# Minibinder mutations against a PaaI family thioesterase

The target is a PaaI family thioesterase from a Betaproteobacteria bacterium.

Target sequence: MARALGVRLTSLGRRRVRAELRVKPMHMNRTGRVNGGALMAFADVLGAAGTVANLPPGYRTATLESKTNFFAAGTGPVLKAVSVPLHIGRTTMVWQTTIRNQDGRAVAIVTQTQIVIPGEAAGKNKPEGERRKAEGERAGIGAKRR

Starting minibinder: NPEVARIARGLLEWAASQALDIDDEVRLPGPVLIEADGRRYHVDAEAIAYRDADGRERLHVRRLRDEYLARLN

All structures and binding outcomes here are computed predictions, not measurements.

## Isoleucine 7 to glutamine, proline 29 to alanine

In the starting design, the initial template, helix residue Ile7 packs on target Ala53, and strand residue Pro29 grazes target Val7, Arg8 and Leu9. Set against the template, the variant is a far weaker predicted binder. No reliable pose emerges. Polar glutamine may suit the nonpolar contact poorly, though losing the rigid proline could also matter.

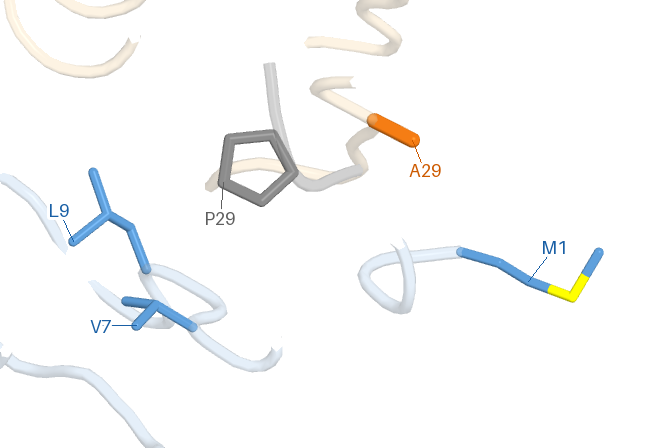
Proline 29 to alanine near target Met1, Val7 and Leu9, with the old side chain gray, the new orange and the target blue. These views use one predicted model apiece and draw its polar contacts as dashes; the text goes by what most predictions agree on, which may be fewer bonds.

## Glycine 30 to methionine, leucine 33 to aspartate

Both sit in the binder's first strand. Gly30 has no steady target contact, while Leu33 packs on target Ser11 and forms a backbone hydrogen bond with target Leu12. The pair would seem to leave predicted affinity higher, and the variant becomes the template.

Met30 makes no lasting contact. In a shifted pose, Asp33 gives up the packing but bonds to the backbones of both target Thr10 and Leu12. Binder Ile7 gains target Leu12, target Val52 passes from binder Leu11 to Trp14, and binder Arg27 leaves the like-charged target Arg3. Extended strand pairing may explain the gain, although neither mutation is tested alone.

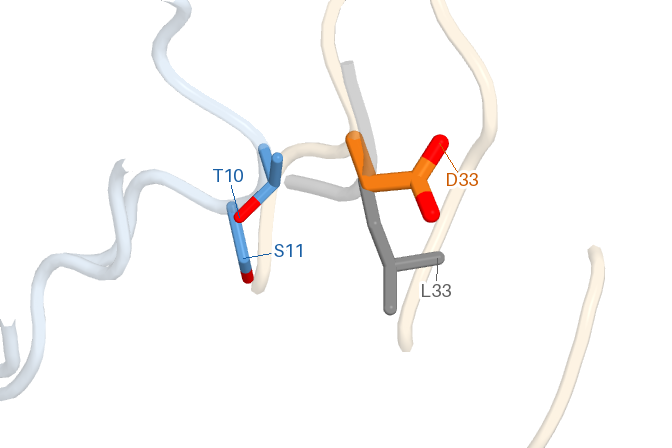
Leucine 33 to aspartate beside target Thr10 and Ser11.

## Isoleucine 7 to tyrosine, arginine 58 to lysine

Ile7 now packs on target Leu12 and Ala53, while Arg58, in the binder's third strand, has no steady partner. Carrying these mutations, the modelled complex appears far less stable than the template's. Its pose is uncertain. Tyrosine is plausibly too bulky for the space isoleucine fills.

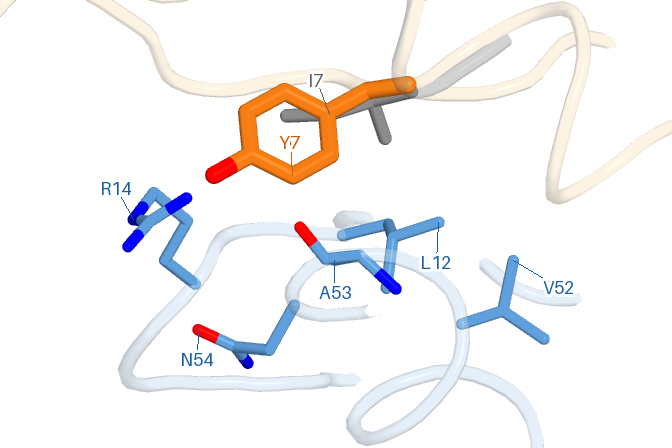
Isoleucine 7 to tyrosine among target Leu12, Val52 and Ala53.

## Glutamate 35 to aspartate, leucine 59 to glutamate

Strand residue Glu35 hydrogen-bonds to target Ser11 and pairs with the backbone of target Leu12. Leu59, in the third strand, has no regular target contact. Think of this pair as a large downgrade to predicted binding. The binder finds no convincing placement. The shorter aspartate may not reach the serine, or a charge replacing Leu59 may unsettle the fold.

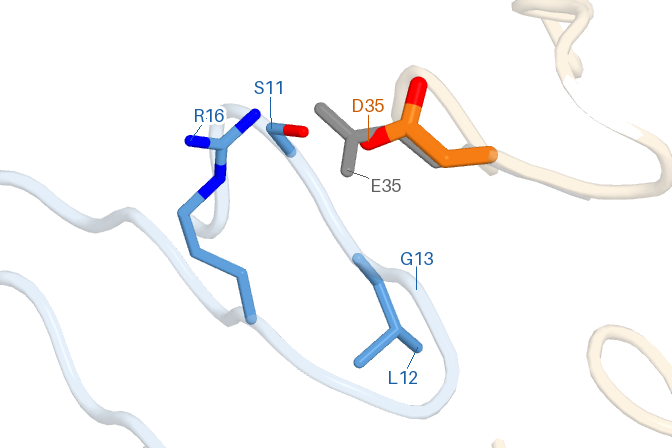
Glutamate 35 to aspartate near target Ser11, Leu12 and Arg16.

## Valine 32 to alanine, aspartate 54 to arginine

Val32 packs from the first strand onto target Leu9, and loop residue Asp54 has no consistent partner. Given these mutations, the variant is expected to fall far short of the template in binding. No pose is dependable. Alanine offers less hydrophobic surface and favors strands less than valine, though the charge reversal may contribute.

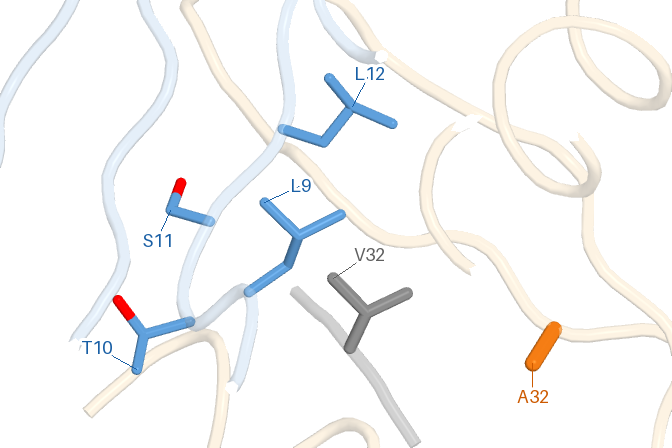
Valine 32 to alanine opposite target Leu9 through Leu12.

## Glutamate 3 to tryptophan, glutamate 57 to methionine

Helix residue Glu3 forms a salt bridge with target Arg14, while Glu57, in the third strand, holds no steady contact. The predicted outcome for engagement of the target is a loss. The pose shifts, Trp3 packs on that arginine, and Met57 remains unengaged. Aromatic packing may not repay the lost charge pairing.

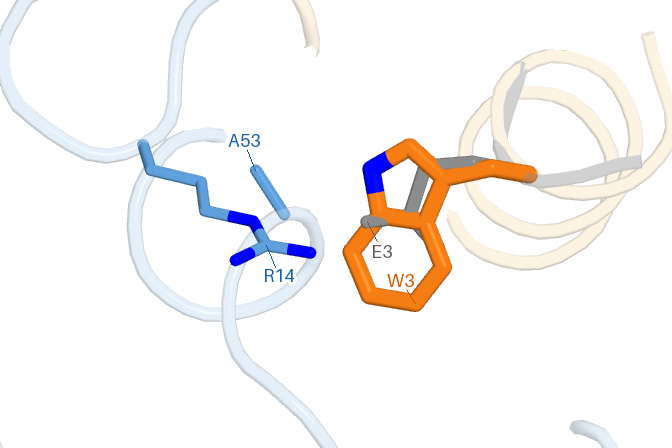
Glutamate 3 to tryptophan near target Arg14 and Ala53.

## Arginine 6 to tyrosine, valine 61 to asparagine

Helix residue Arg6 hydrogen-bonds to the backbones of target Ala53 and Leu55, close to the like-charged target Arg14. Val61, in the third strand, has no steady target contact. Compared with the template, the variant is a much weaker predicted binder.

In a shifted pose, Tyr6 packs on target Arg14 and Leu55, keeping the Leu55 bond but not the Ala53 one. Binder Ile7 and Arg9 gain contacts, while binder Leu11 loses target Leu9. These exchanges do not explain so large a drop. Asn61, still unengaged, may weaken the binder's sheet.

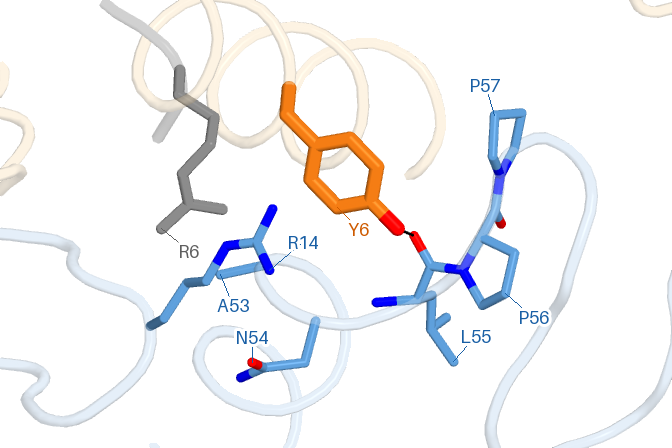
Arginine 6 to tyrosine near target Arg14, Ala53 and Leu55.

## Valine 32 to glutamine, arginine 58 to lysine

Val32 rests on target Leu9, and Arg58 lacks a steady partner. It would seem that these mutations leave predicted affinity far lower. The pose is unresolved. Like alanine, glutamine may be a poor substitute for a branched hydrophobic side chain, although Lys58 cannot be ruled out.

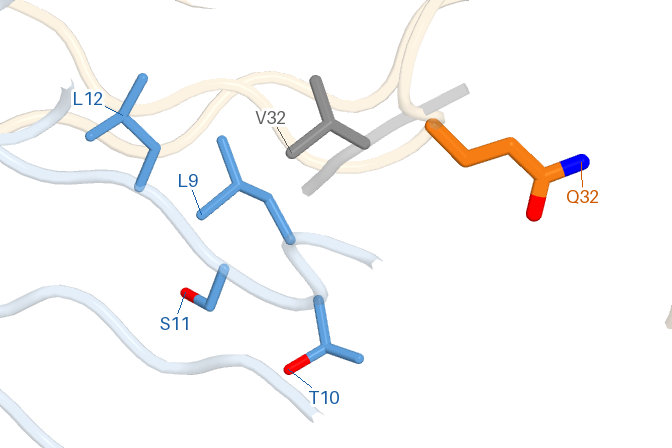
Valine 32 to glutamine opposite target Leu9 through Leu12.

## Glutamate 3 to arginine, glutamate 13 to aspartate

Glu3 pairs with target Arg14, while Glu13, in the same helix, makes no lasting contact. With these mutations, the modelled complex appears much less stable than the template's. No credible pose forms. Arg3 probably turns attraction into repulsion, and aspartate is also a poorer helix former than glutamate.

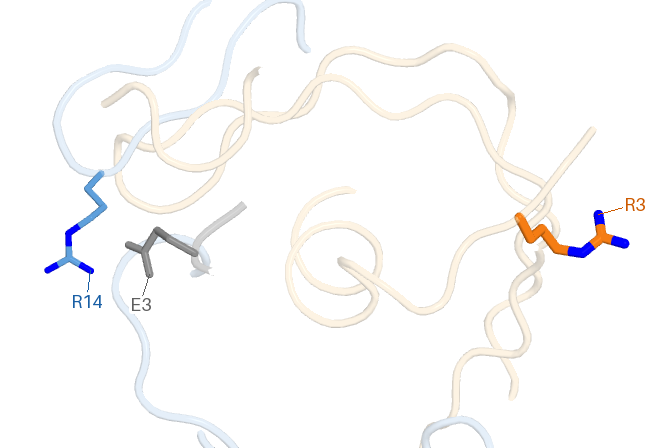
Glutamate 3 to arginine beside target Arg14.

## Glutamate 35 to phenylalanine, arginine 58 to tyrosine

Glu35 bonds to target Ser11 and the backbone of target Leu12, and Arg58 is unengaged. Count this pair as a downgrade to predicted binding. Phe35 keeps only the backbone bond, and Tyr58 packs on target Pro127. As the pose shifts, binder Ile7 loses target Leu12, and target Val52 returns from binder Trp14 to Leu11. Losing the serine bond is one plausible cost.

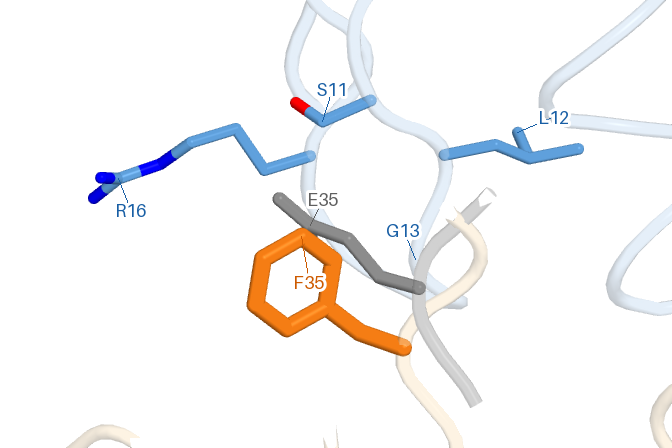
Glutamate 35 to phenylalanine near target Ser11, Leu12 and Arg16.

## Isoleucine 7 to tyrosine, arginine 58 to aspartate

Ile7 lies against target Leu12 and Ala53, while Arg58 has no regular contact. This variant is expected to bind far less well than the template. It has no trustworthy pose. Tyr7 fares similarly with either lysine or aspartate at 58, which points toward crowding by the ring without proving it.

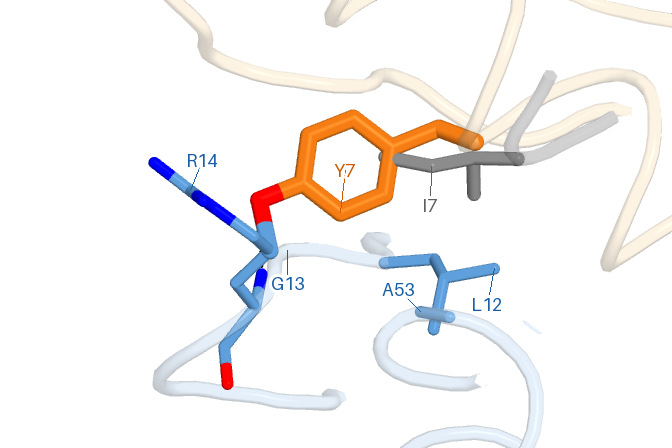
Isoleucine 7 to tyrosine among target Leu12, Arg14 and Ala53.

## Valine 32 to phenylalanine, isoleucine 34 to valine

In the first strand, Val32 packs on target Leu9 and Ile34 brushes target Leu12. The computed result for target engagement is a loss. The pose moves, Phe32 only skims target Leu9 and Thr10, and Val34 keeps the faint contact. Position 32 seems to need valine's compact shape as well as its hydrophobicity.

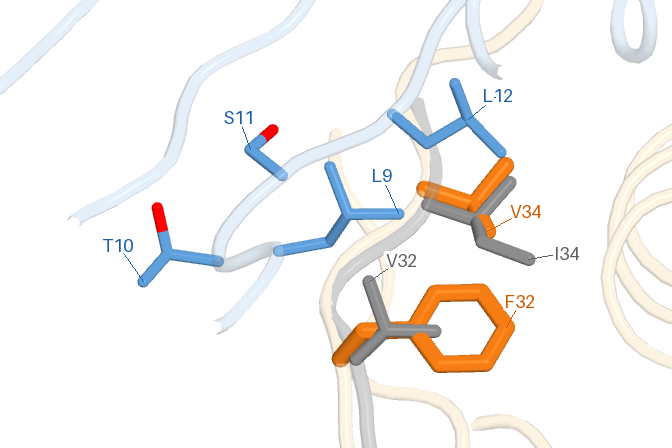
Valine 32 to phenylalanine and isoleucine 34 to valine opposite target Leu9 through Leu12.

## Leucine 28 to isoleucine, proline 31 to valine

Also in the first strand, Leu28 has no steady target contact and Pro31 lightly touches target Leu9. Set against the template, the variant is a stronger predicted binder, and it becomes the new template.

Neither position changes its contacts. Binder Leu11 gains target Val52 and loses target Leu9, while binder Ile7 loses target Leu12. These contacts give no clear explanation. Both new residues are beta-branched, and valine supplies the backbone NH that proline lacks, so the strand may be better formed.

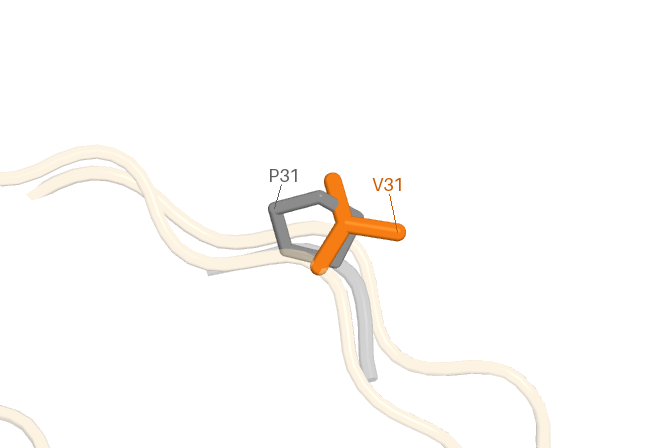
Proline 31 to valine, with no target residue close enough to draw.

## Arginine 6 to lysine, isoleucine 7 to proline

Arg6 bonds to the backbone of target Leu55 near target Arg14, and Ile7 packs on target Ala53. These mutations would seem to leave predicted affinity much lower. The binder has no reliable placement. Proline probably disrupts the helix, obscuring any effect of lysine.

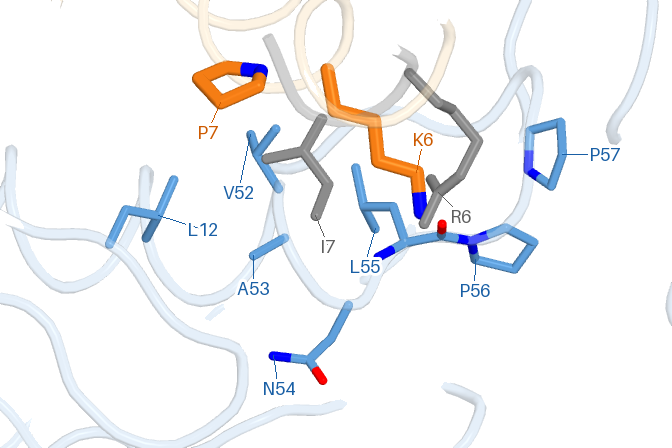
Arginine 6 to lysine and isoleucine 7 to proline near target Leu12, Ala53 and Leu55.

## Arginine 6 to tyrosine, glutamate 35 to tyrosine

Arg6 bonds to the backbone of target Leu55, and Glu35 to target Ser11 and Leu12. Carrying both tyrosines, the modelled complex appears far less stable than the template's. Its pose is in doubt. Rigid rings may fit poorly where flexible, charged side chains make hydrogen bonds, and either mutation could be responsible.

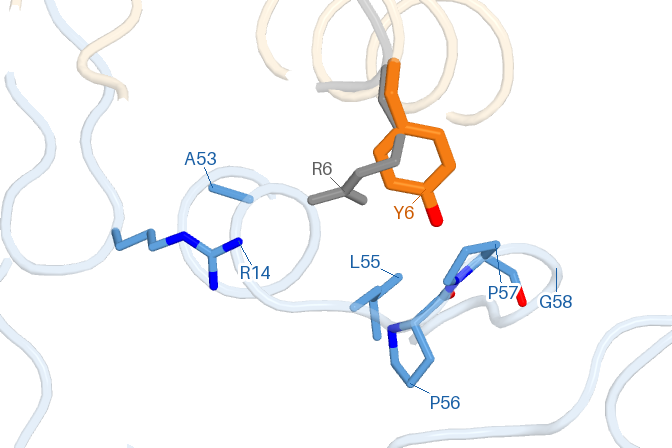
Arginine 6 to tyrosine near target Arg14, Leu55 and Pro57.

## Isoleucine 34 to leucine, glutamate 35 to alanine

Ile34 grazes target Leu12, while Glu35 bonds to that residue's backbone and to target Ser11. Think of this pair as a major downgrade to predicted binding. In a shifted pose, Leu34 packs on target Leu12 and Ala35 retains only the backbone bond. The added packing may not offset the lost serine bond and a weaker preference for strand.

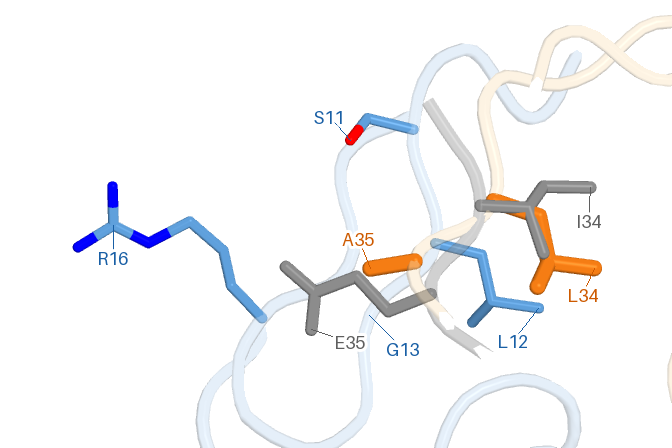
Isoleucine 34 to leucine and glutamate 35 to alanine near target Ser11 and Leu12.

## Glycine 10 to arginine, glutamine 18 to asparagine

In the binder's helix, Gly10 just reaches target Val52, and Gln18 packs on target Met1. Given these mutations, the variant is expected to bind far more weakly than the template.

Arg10 only brushes target Val52, Leu55 and Tyr59, and Asn18 loses the methionine. The pose shifts, separating binder Arg6, Ile7 and Leu11 from target Leu55, Ala53 and Ala49, respectively. A large side chain at 10 may lever the helix away.

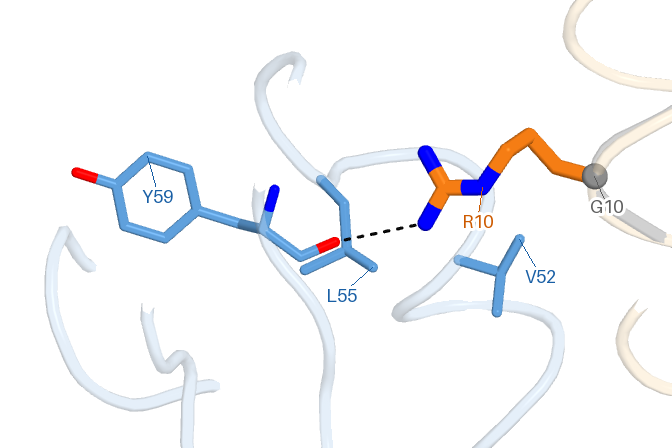
Glycine 10 to arginine near target Val52, Leu55 and Tyr59.

## Glycine 10 to tyrosine, glutamine 18 to asparagine

Gly10 again starts in faint contact with target Val52, and Gln18 against target Met1. The predicted outcome for engagement is a large loss. No dependable pose appears. Crowding at 10 would fit both arginine and tyrosine, but the shared Asn18 could also account for both results.

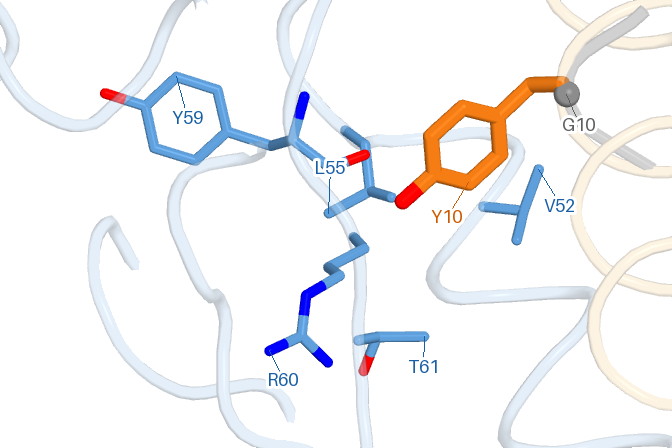
Glycine 10 to tyrosine near target Val52, Leu55 and Tyr59.

## Alanine 36 to leucine, glutamate 57 to glutamine

Neither Ala36, in the first strand, nor Glu57, in the third, has a steady target contact. Relative to the template, the variant is a stronger predicted binder and is kept. Leu36 packs on target Arg14, Gln57 stays unengaged, and binder Arg6 gains packing on target Pro57. Leucine may help by covering the arginine's nonpolar stem, though its effect is not isolated.

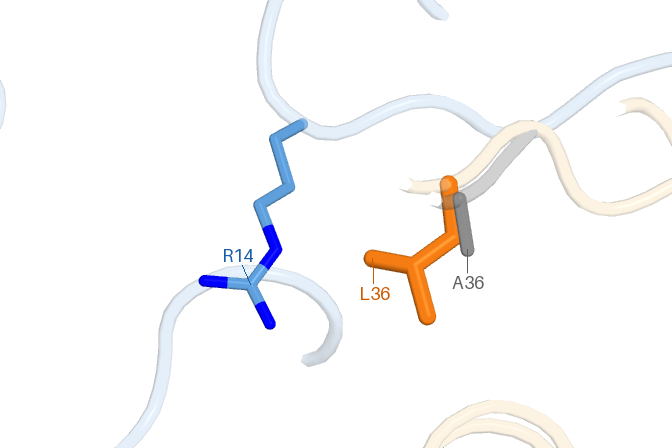
Alanine 36 to leucine beside target Arg14.

## The resulting design

The best design overall carries Ile28, Met30, Val31, Asp33, Leu36 and Gln57. It is predicted to bind far better than the starting design, with a confidently modelled interface.

Final sequence: NPEVARIARGLLEWAASQALDIDDEVRIPMVVDIELDGRRYHVDAEAIAYRDADGRQRLHVRRLRDEYLARLN

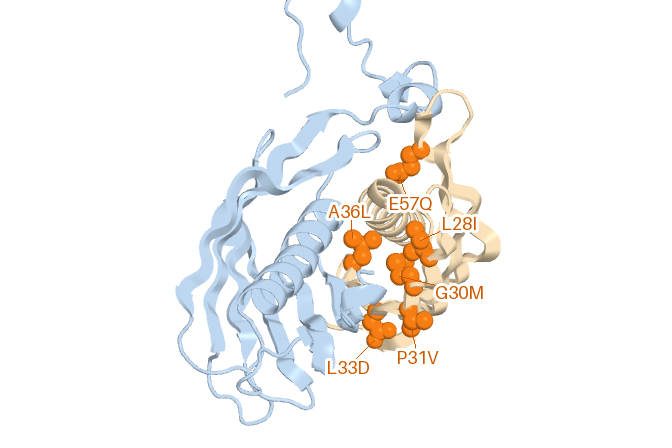
The final complex, with the target pale blue, the binder pale orange and side chains that differ from the start as orange spheres.

## What the target wants

The predictions favor a binder strand paired with the target's Leu9 to Leu12 stretch. Binder Asp33 and Glu35 supply the backbone bonds, compact Val32 packs on target Leu9 and Ser11, and beta-branched residues suit positions 28 and 31. Every variant replacing Glu35 fares worse, although its bond to target Ser11 is absent from the final model.

They also favor a close-fitting hydrophobic helix face, with binder Ile7 on target Ala53, Leu11 on target Leu12, Ala49 and Val52, and Trp14 on target Val45 and Ala48. Target Arg14 appears best served by an acid at binder position 3 and a nonpolar side chain at 36, while binder Arg6 bonds to the backbone of target Leu55.

Since mutations come in pairs, individual preferences remain inferences. The predictions argue against losing the acid at binder position 3, tyrosine at 6, polar, aromatic or proline residues at 7, bulk at 10 combined with a shortened Gln18, and small, polar or aromatic replacements for Val32.